# Substitutions in a minibinder against OmpW

The starting design was a 74-residue minibinder modelled with two helices lying across the strands of OmpW, an outer membrane protein from Gammaproteobacteria.

Target sequence: MQKIALPTLLAAGLAAAAVTTSTQAFAYGEGDFFTRIGMAHVNPKSDNGSLVDGALDVDVRSDTTLGFTLGYRFHDKVGVELLAALPFEHDIRLNGDTLASTKHLPPTVTVQYYPLGGSGSQIQPYAGVGLNYTTFFSEKLDIEGIDLDLSSSWGAAGQLGLDVLLDDNWAINAAAWYIDIDTDASLNGEDAGKVSIDPWVFMAGISYRF

Starting binder: DENEKNAVKIYKIMYELVEEIAKDMDDDSLDKFGLALMEILIAVFGFSEETVKDLKEVYEEMKERRKKRKEAKQ

Computed backbone of the complex, before any changes:
Amino acid sequence: MQKIALPTLLAAGLAAAAVTTSTQAFAYGEGDFFTRIGMAHVNPKSDNGSLVDGALDVDVRSDTTLGFTLGYRFHDKVGVELLAALPFEHDIRLNGDTLASTKHLPPTVTVQYYPLGGSGSQIQPYAGVGLNYTTFFSEKLDIEGIDLDLSSSWGAAGQLGLDVLLDDNWAINAAAWYIDIDTDASLNGEDAGKVSIDPWVFMAGISYRF
Amino acid sequence: DENEKNAVKIYKIMYELVEEIAKDMDDDSLDKFGLALMEILIAVFGFSEETVKDLKEVYEEMKERRKKRKEAKQ
């Protein structure tokens, strides 16, 4: 028997909502302030680099927390959105052993293109590009006498999203970001290598237009 | 502040992309968008004074470049 994963159930839910959608035109475009709230899952890429001249292979694990956004539509087809979240906490495996962890906040600002904005369509896809700044804190390393520090990261971000409009104010939302996050690791203040996270961030929840 | 130079480049790319995809926005609206985007980035990320100056220069460059393109077309 095939197990149904959360992304599959979300996709089925959005597809079902699309099938039952009304032909009623809903407001969606220029002048809207909006917020989106949902569960955000950060899925780092599989190869996160190595430390200490290749002696320690790094594997950064995923995490899920509450995500929320604020944004504004400057045009029926153009928006800007700030992604925020409660802190993510990621376990870090070194040579396969969970020996470290870190928390981070990855605020991301995107500009967005809404090809169906202003059209009255109930199905509203969007795509965007933007800037991420990721700050790390609460780094822990389970090796006595050694402190781990991770540098902040600036990077580009890409975004895809979908609103399924329920009325003039509410929508079901799903979104994904791909974010370029690289950090320099230090052990007791000495450079130890680069950790490349470069995650996909998936979010599912609701959106509200004021 | 060398990392902040990449943010300036990304701001320019974001502005250029919007100019390309939103061709039916008039110049005043694009100017307002470019200014608003810059101010949002400054407010969210808290850039150094040098980087804020660089962002403002890019904003003015984008406005001037669009003006020259229109003069070339009539």

The interface was largely nonpolar, running from target F74 and H75 across V109, V111 and L131 to W154. All structures and effects reported here came from computational prediction, not measurement. All substitutions were in the binder.

## A7Y, L17V and I21F

The first variant combined A to Y at position 7, L to V at 17 and I to F at 21, all in helix 1. The original residues touched target L131 and W154, V129, and Y113, respectively. With these substitutions, the binder was predicted to underperform the start. It could not be placed reliably, and no single substitution could be blamed.

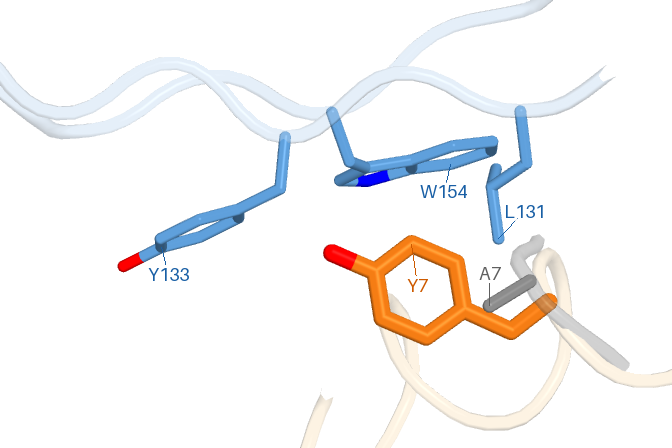
A7Y near target L131, Y133 and W154, with the old side chain gray, the new one orange and target residues blue. Only one of the repeated predictions is pictured each time, with dashes for its possible hydrogen bonds; some don't hold up in repeat predictions, and the text doesn't count them.

## N3Y, I10T and I21Y

Helix 1 received N to Y at position 3, I to T at 10 and I to Y at 21. These sites had contacted target W154, L131 and A156, and Y113, respectively. Together the changes made predicted binding worse. The binder's placement was uncertain, although threonine may have offered too little nonpolar surface.

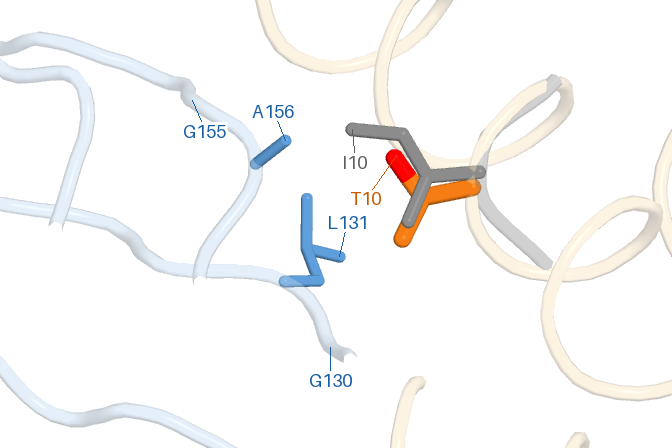
I10T overlaid on the earlier pose, near target L131 and A156.

## I10Q

I to Q at position 10 alone replaced the side chain resting against target L131 and A156. This form was predicted to grip less tightly than the start. No dependable pose emerged, but a polar amide plausibly suited this nonpolar patch poorly.

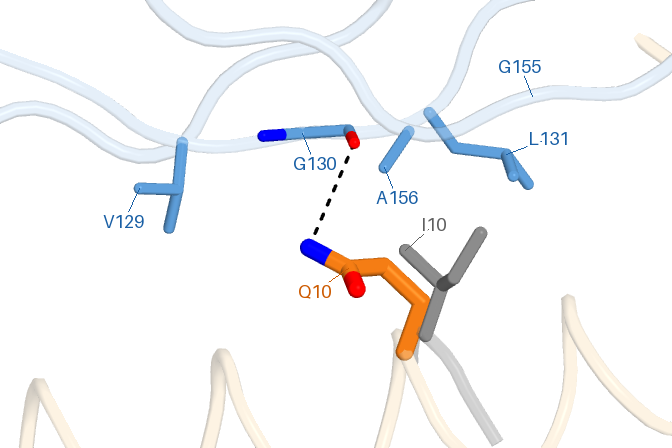
I10Q beside target G130, L131 and A156.

## I21Q

I to Q at position 21 altered the helix 1 contact with target Y113. The variant was expected to associate less readily than the start. Its contacts were unresolved, though glutamine may have been a poorer partner for the aromatic ring.

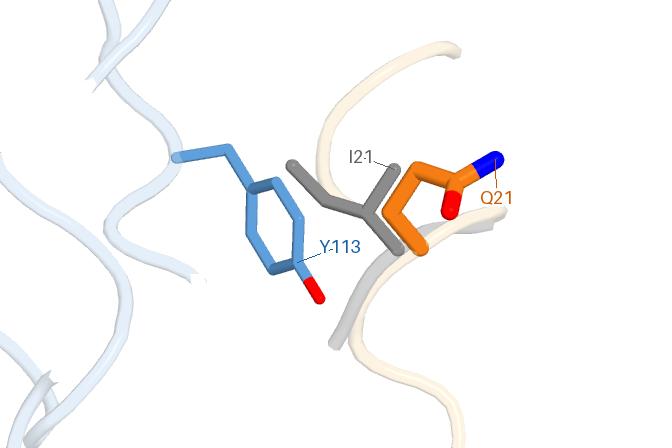
I21Q superimposed on the earlier pose, beside target Y113.

## F47L

F to L at position 47 changed a loop residue that leaned on target W154. The substitution lowered computed affinity. No clear binding mode remained; possibly leucine could not replace the contact between two aromatic rings.

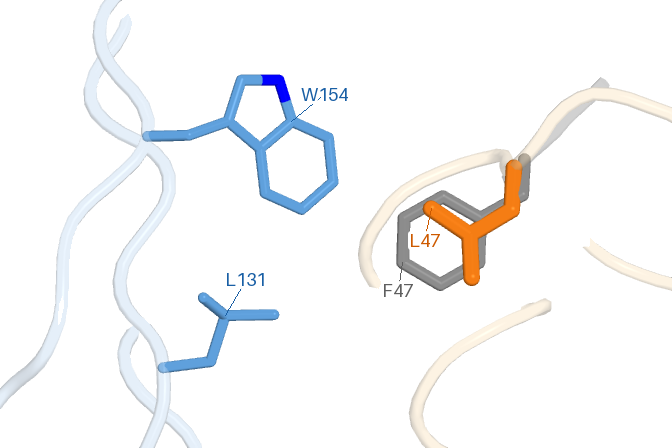
F47L near target L131 and W154.

## D24E, L41S and V44M

D to E at position 24 accompanied L to S at 41 and V to M at 44. Loop residue D24 had hydrogen-bonded to target H75, while in helix 2, L41 met target V109 and V44 met L82 and V109. Compared with the start, predicted binding was weaker. The pose was uncertain, and serine's loss of nonpolar bulk was only one possible cause.

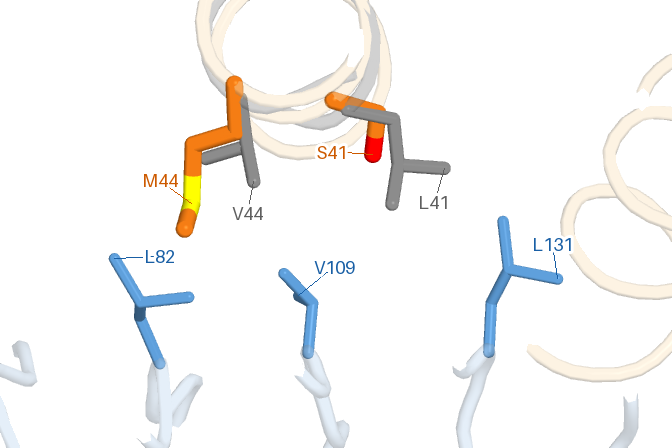
V44M and L41S overlaid on the earlier pose, near target L82, V109 and L131.

## L17F, D24S and V44R

This variant carried L to F at position 17, D to S at 24 and V to R at 44. The old residues had engaged target V129, H75, and L82 and V109, respectively. So modified, the binder fell short of the start in the prediction. It lacked a trustworthy pose, perhaps because arginine brought charge to a nonpolar surface.

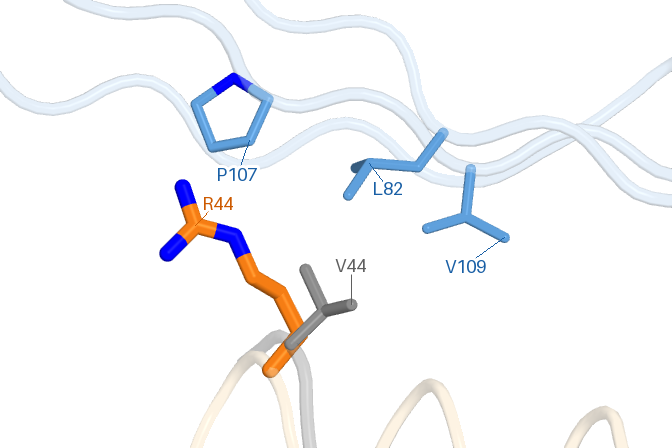
V44R placed on the earlier pose, near target L82, P107 and V109.

## L41Y

L to Y at position 41 enlarged a helix 2 residue touching target V109. This worsened modelled binding relative to the start. New contacts could not be assigned, but the rigid phenol ring may have fitted poorly.

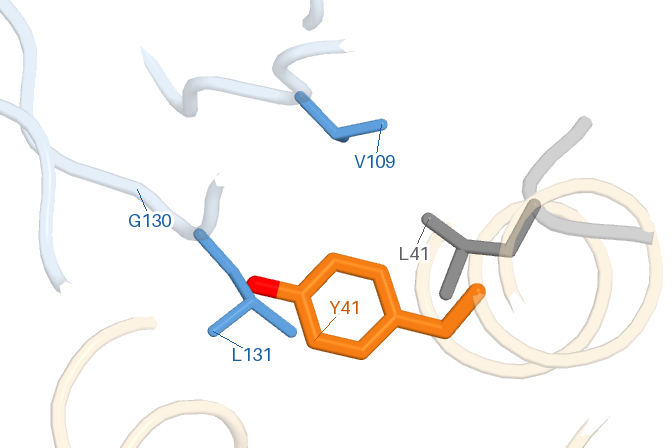
L41Y beside target V109, G130 and L131.

## N6K

N to K at position 6 changed a helix 1 residue with no consistent target contact. The lysine form was predicted to grip far more tightly and became the best design so far.

K6 hydrogen-bonded to the backbone of target W154, and binder M14 gained contact with target V129. Lysine's longer, flexible side chain probably reached a backbone carbonyl that asparagine could not, helping to anchor the helix. K6 was carried forward.

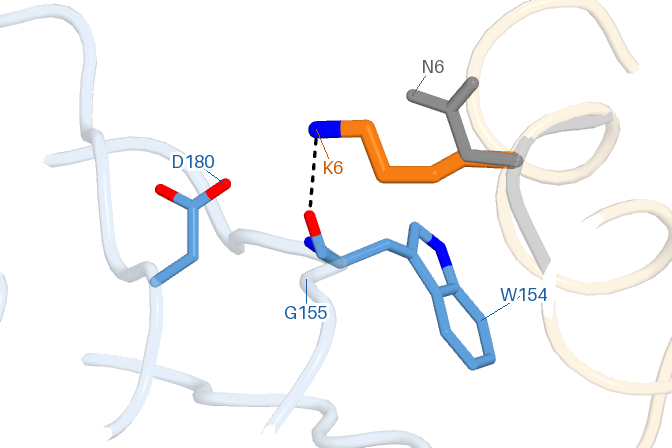
N6K near target W154, G155 and D180, with the old binder overlaid on the new pose.

## E2D, I10Q and V44T

E to D at position 2 joined I to Q at 10 and V to T at 44. In the K6 design, E2 of helix 1 had no stable partner, I10 touched target G130, L131, G155 and A156, and V44 touched L82 and V109. The variant was expected to associate far less readily than that design.

D2 remained unengaged, and T44 kept only target V109. Q10 hydrogen-bonded to the target G130 backbone and retained its other contacts except G155. Since glutamine here had also been unfavorable alone, the new bond probably failed to compensate for losing isoleucine's nonpolar packing.

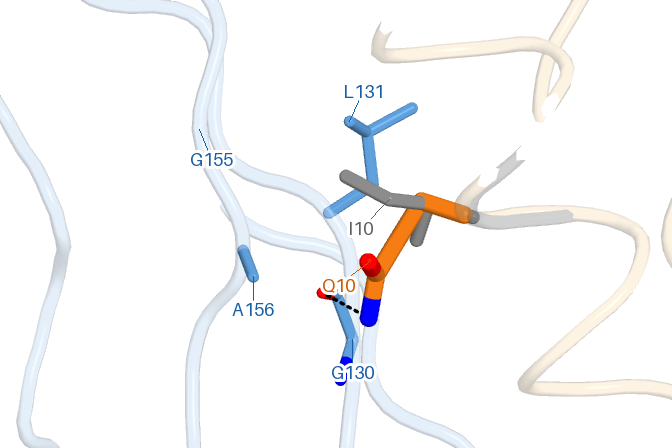
I10Q among target G130, L131, G155 and A156.

## K6Y, A7D and G46V

K to Y at position 6 came with A to D at 7 and G to V at 46. K6 had bonded to the target W154 backbone, A7 had met L131 and W154, and loop residue G46 had no persistent contact. Computed affinity fell sharply below that of the K6 design. No reliable pose was found; losing the lysine bond and placing a charge against nonpolar residues were both plausible causes.

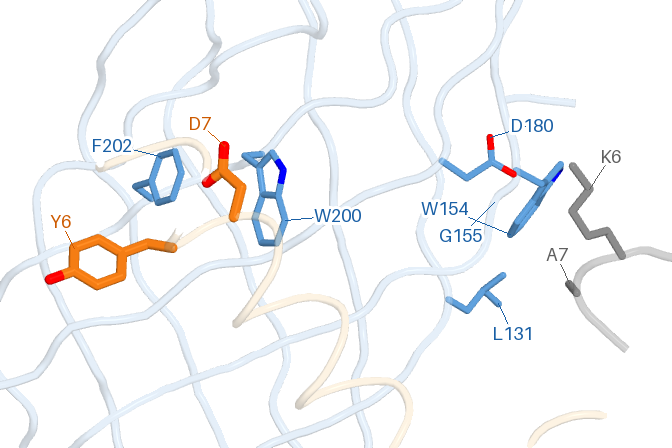
A7D and K6Y overlaid on the earlier pose, near target L131, W154 and G155.

## A7L, A36E and F45S

A to L at position 7 was combined with two helix 2 substitutions, A to E at 36 and F to S at 45. A7 had touched target L131 and W154, A36 had met F74, and F45 had spanned P107, V109, L131, Y133 and W154. Against the K6 design, predicted binding was much weaker. Placement was uncertain, and removal of the broadly engaged phenyl ring was a likely contributor, though not tested alone.

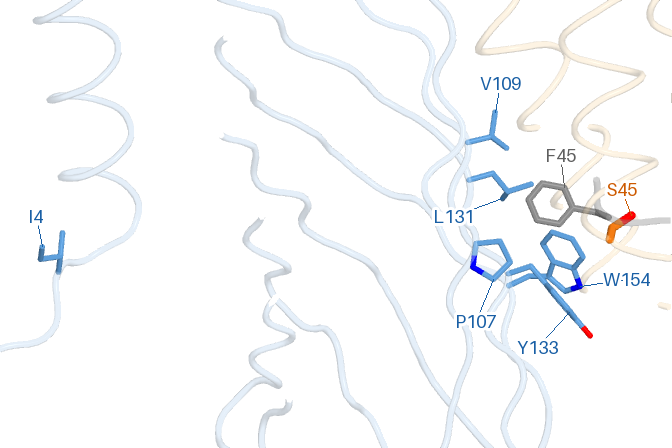
F45S among target P107, V109, L131, Y133 and W154.

## I10N, M14L and A43N

The next variant had I to N at position 10, M to L at 14 and A to N at 43. I10 had occupied the patch around target L131, and M14 in helix 1 had reached V109, T110, V111, V129 and G130. A43 in helix 2 lacked a regular partner. With these changes, the modelled binder greatly underperformed the K6 design. Its contacts were undetermined, but altering neighboring helical turns may have disrupted the central packing.

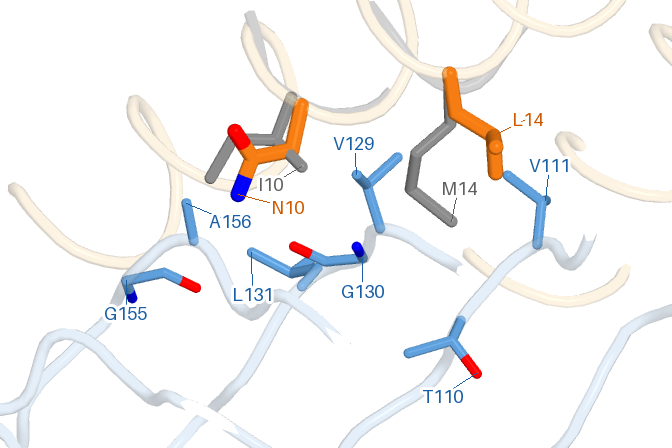
M14L and I10N superimposed on the earlier pose, near target V111, G130 and L131.

## I10L, F33S and G46K

I to L at position 10 accompanied F to S at 33 and G to K at 46. I10 had sat by target L131, F33 in helix 2 had covered F74, V80 and V111, and G46 had no lasting contact. The combination made predicted binding far worse than in the K6 design. No pose was dependable, although serine could hardly have covered the same surface as phenylalanine.

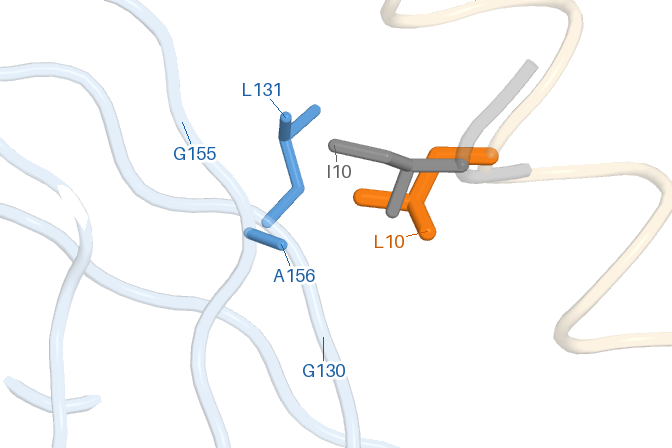
I10L beside target G130, L131, G155 and A156.

## L17A, I21A and V44T

This variant brought L to A at position 17, I to A at 21 and V to T at 44. L17 had touched target V129, I21 had met V78 and Y113, and V44 had met L82 and V109. This form was predicted to grip more tightly than the K6 design, and all three substitutions were carried forward.

A17 only grazed target V129, A21 kept Y113, and T44 kept V109, while binder L41 gained contact with target L131. Smaller side chains may have let the helices settle differently, but the contacts did not clearly explain the gain, and no substitution was isolated.

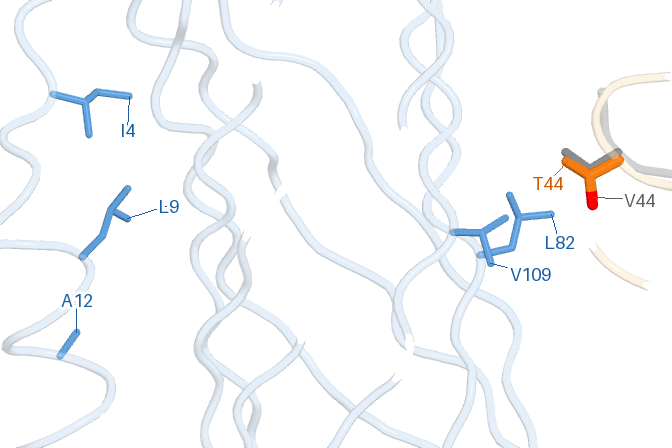
V44T near target L82 and V109.

## M14V

M to V at position 14 shortened the residue bridging target V109, T110, V111, V129 and G130. The variant was expected to associate far less readily than the best design so far. It could not be positioned with confidence. Valine probably lacked methionine's reach, and its branched shape is also less favorable in helices.

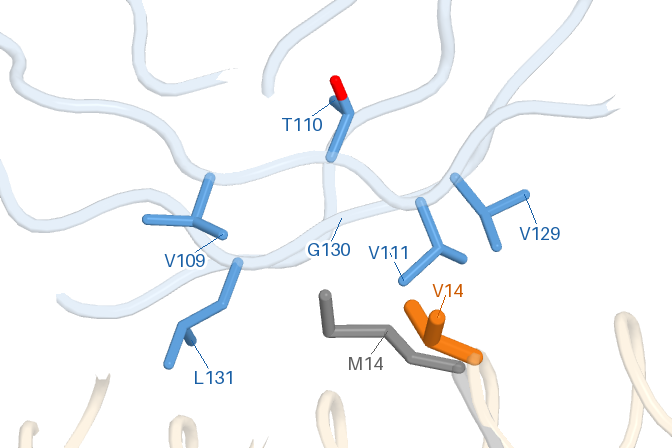
M14V overlaid on the earlier pose, near target V109, V111 and V129.

## The final design and the target's preferences

The best design overall carried N to K at position 6, L to A at 17, I to A at 21 and V to T at 44. Its interface was modelled with confidence, and its predicted binding far exceeded that of the start.

Final binder: DENEKKAVKIYKIMYEAVEEAAKDMDDDSLDKFGLALMEILIATFGFSEETVKDLKEVYEEMKERRKKRKEAKQ

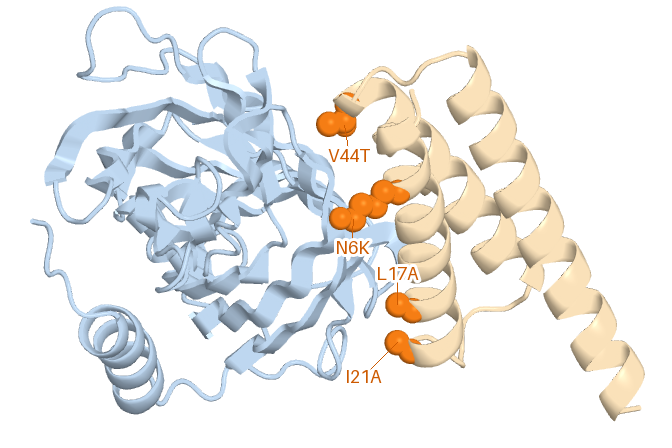
The final complex, with the target pale blue, the binder pale orange and side chains differing from the start as orange spheres.

The predictions favored a nonpolar binder face with a hydrogen bond near its edge. Lysine at position 6, reaching the target W154 backbone, was the only substitution that helped on its own. Variants with single substitutions also supported a nonpolar isoleucine at 10, a long, flexible methionine at 14, leucine over tyrosine at 41 and an aromatic ring at 47. The broad contacts of binder F33 and F45 and the small A7 and A36 appeared worth keeping, though these positions were changed only in combinations. Alanines at 17 and 21 with threonine at 44 were favored as a set.

The predictions argued against glutamine at 10 or 21 and shortening residue 14 to valine. More tentatively, they disfavored placing charges on the nonpolar face or trading its large side chains for serine.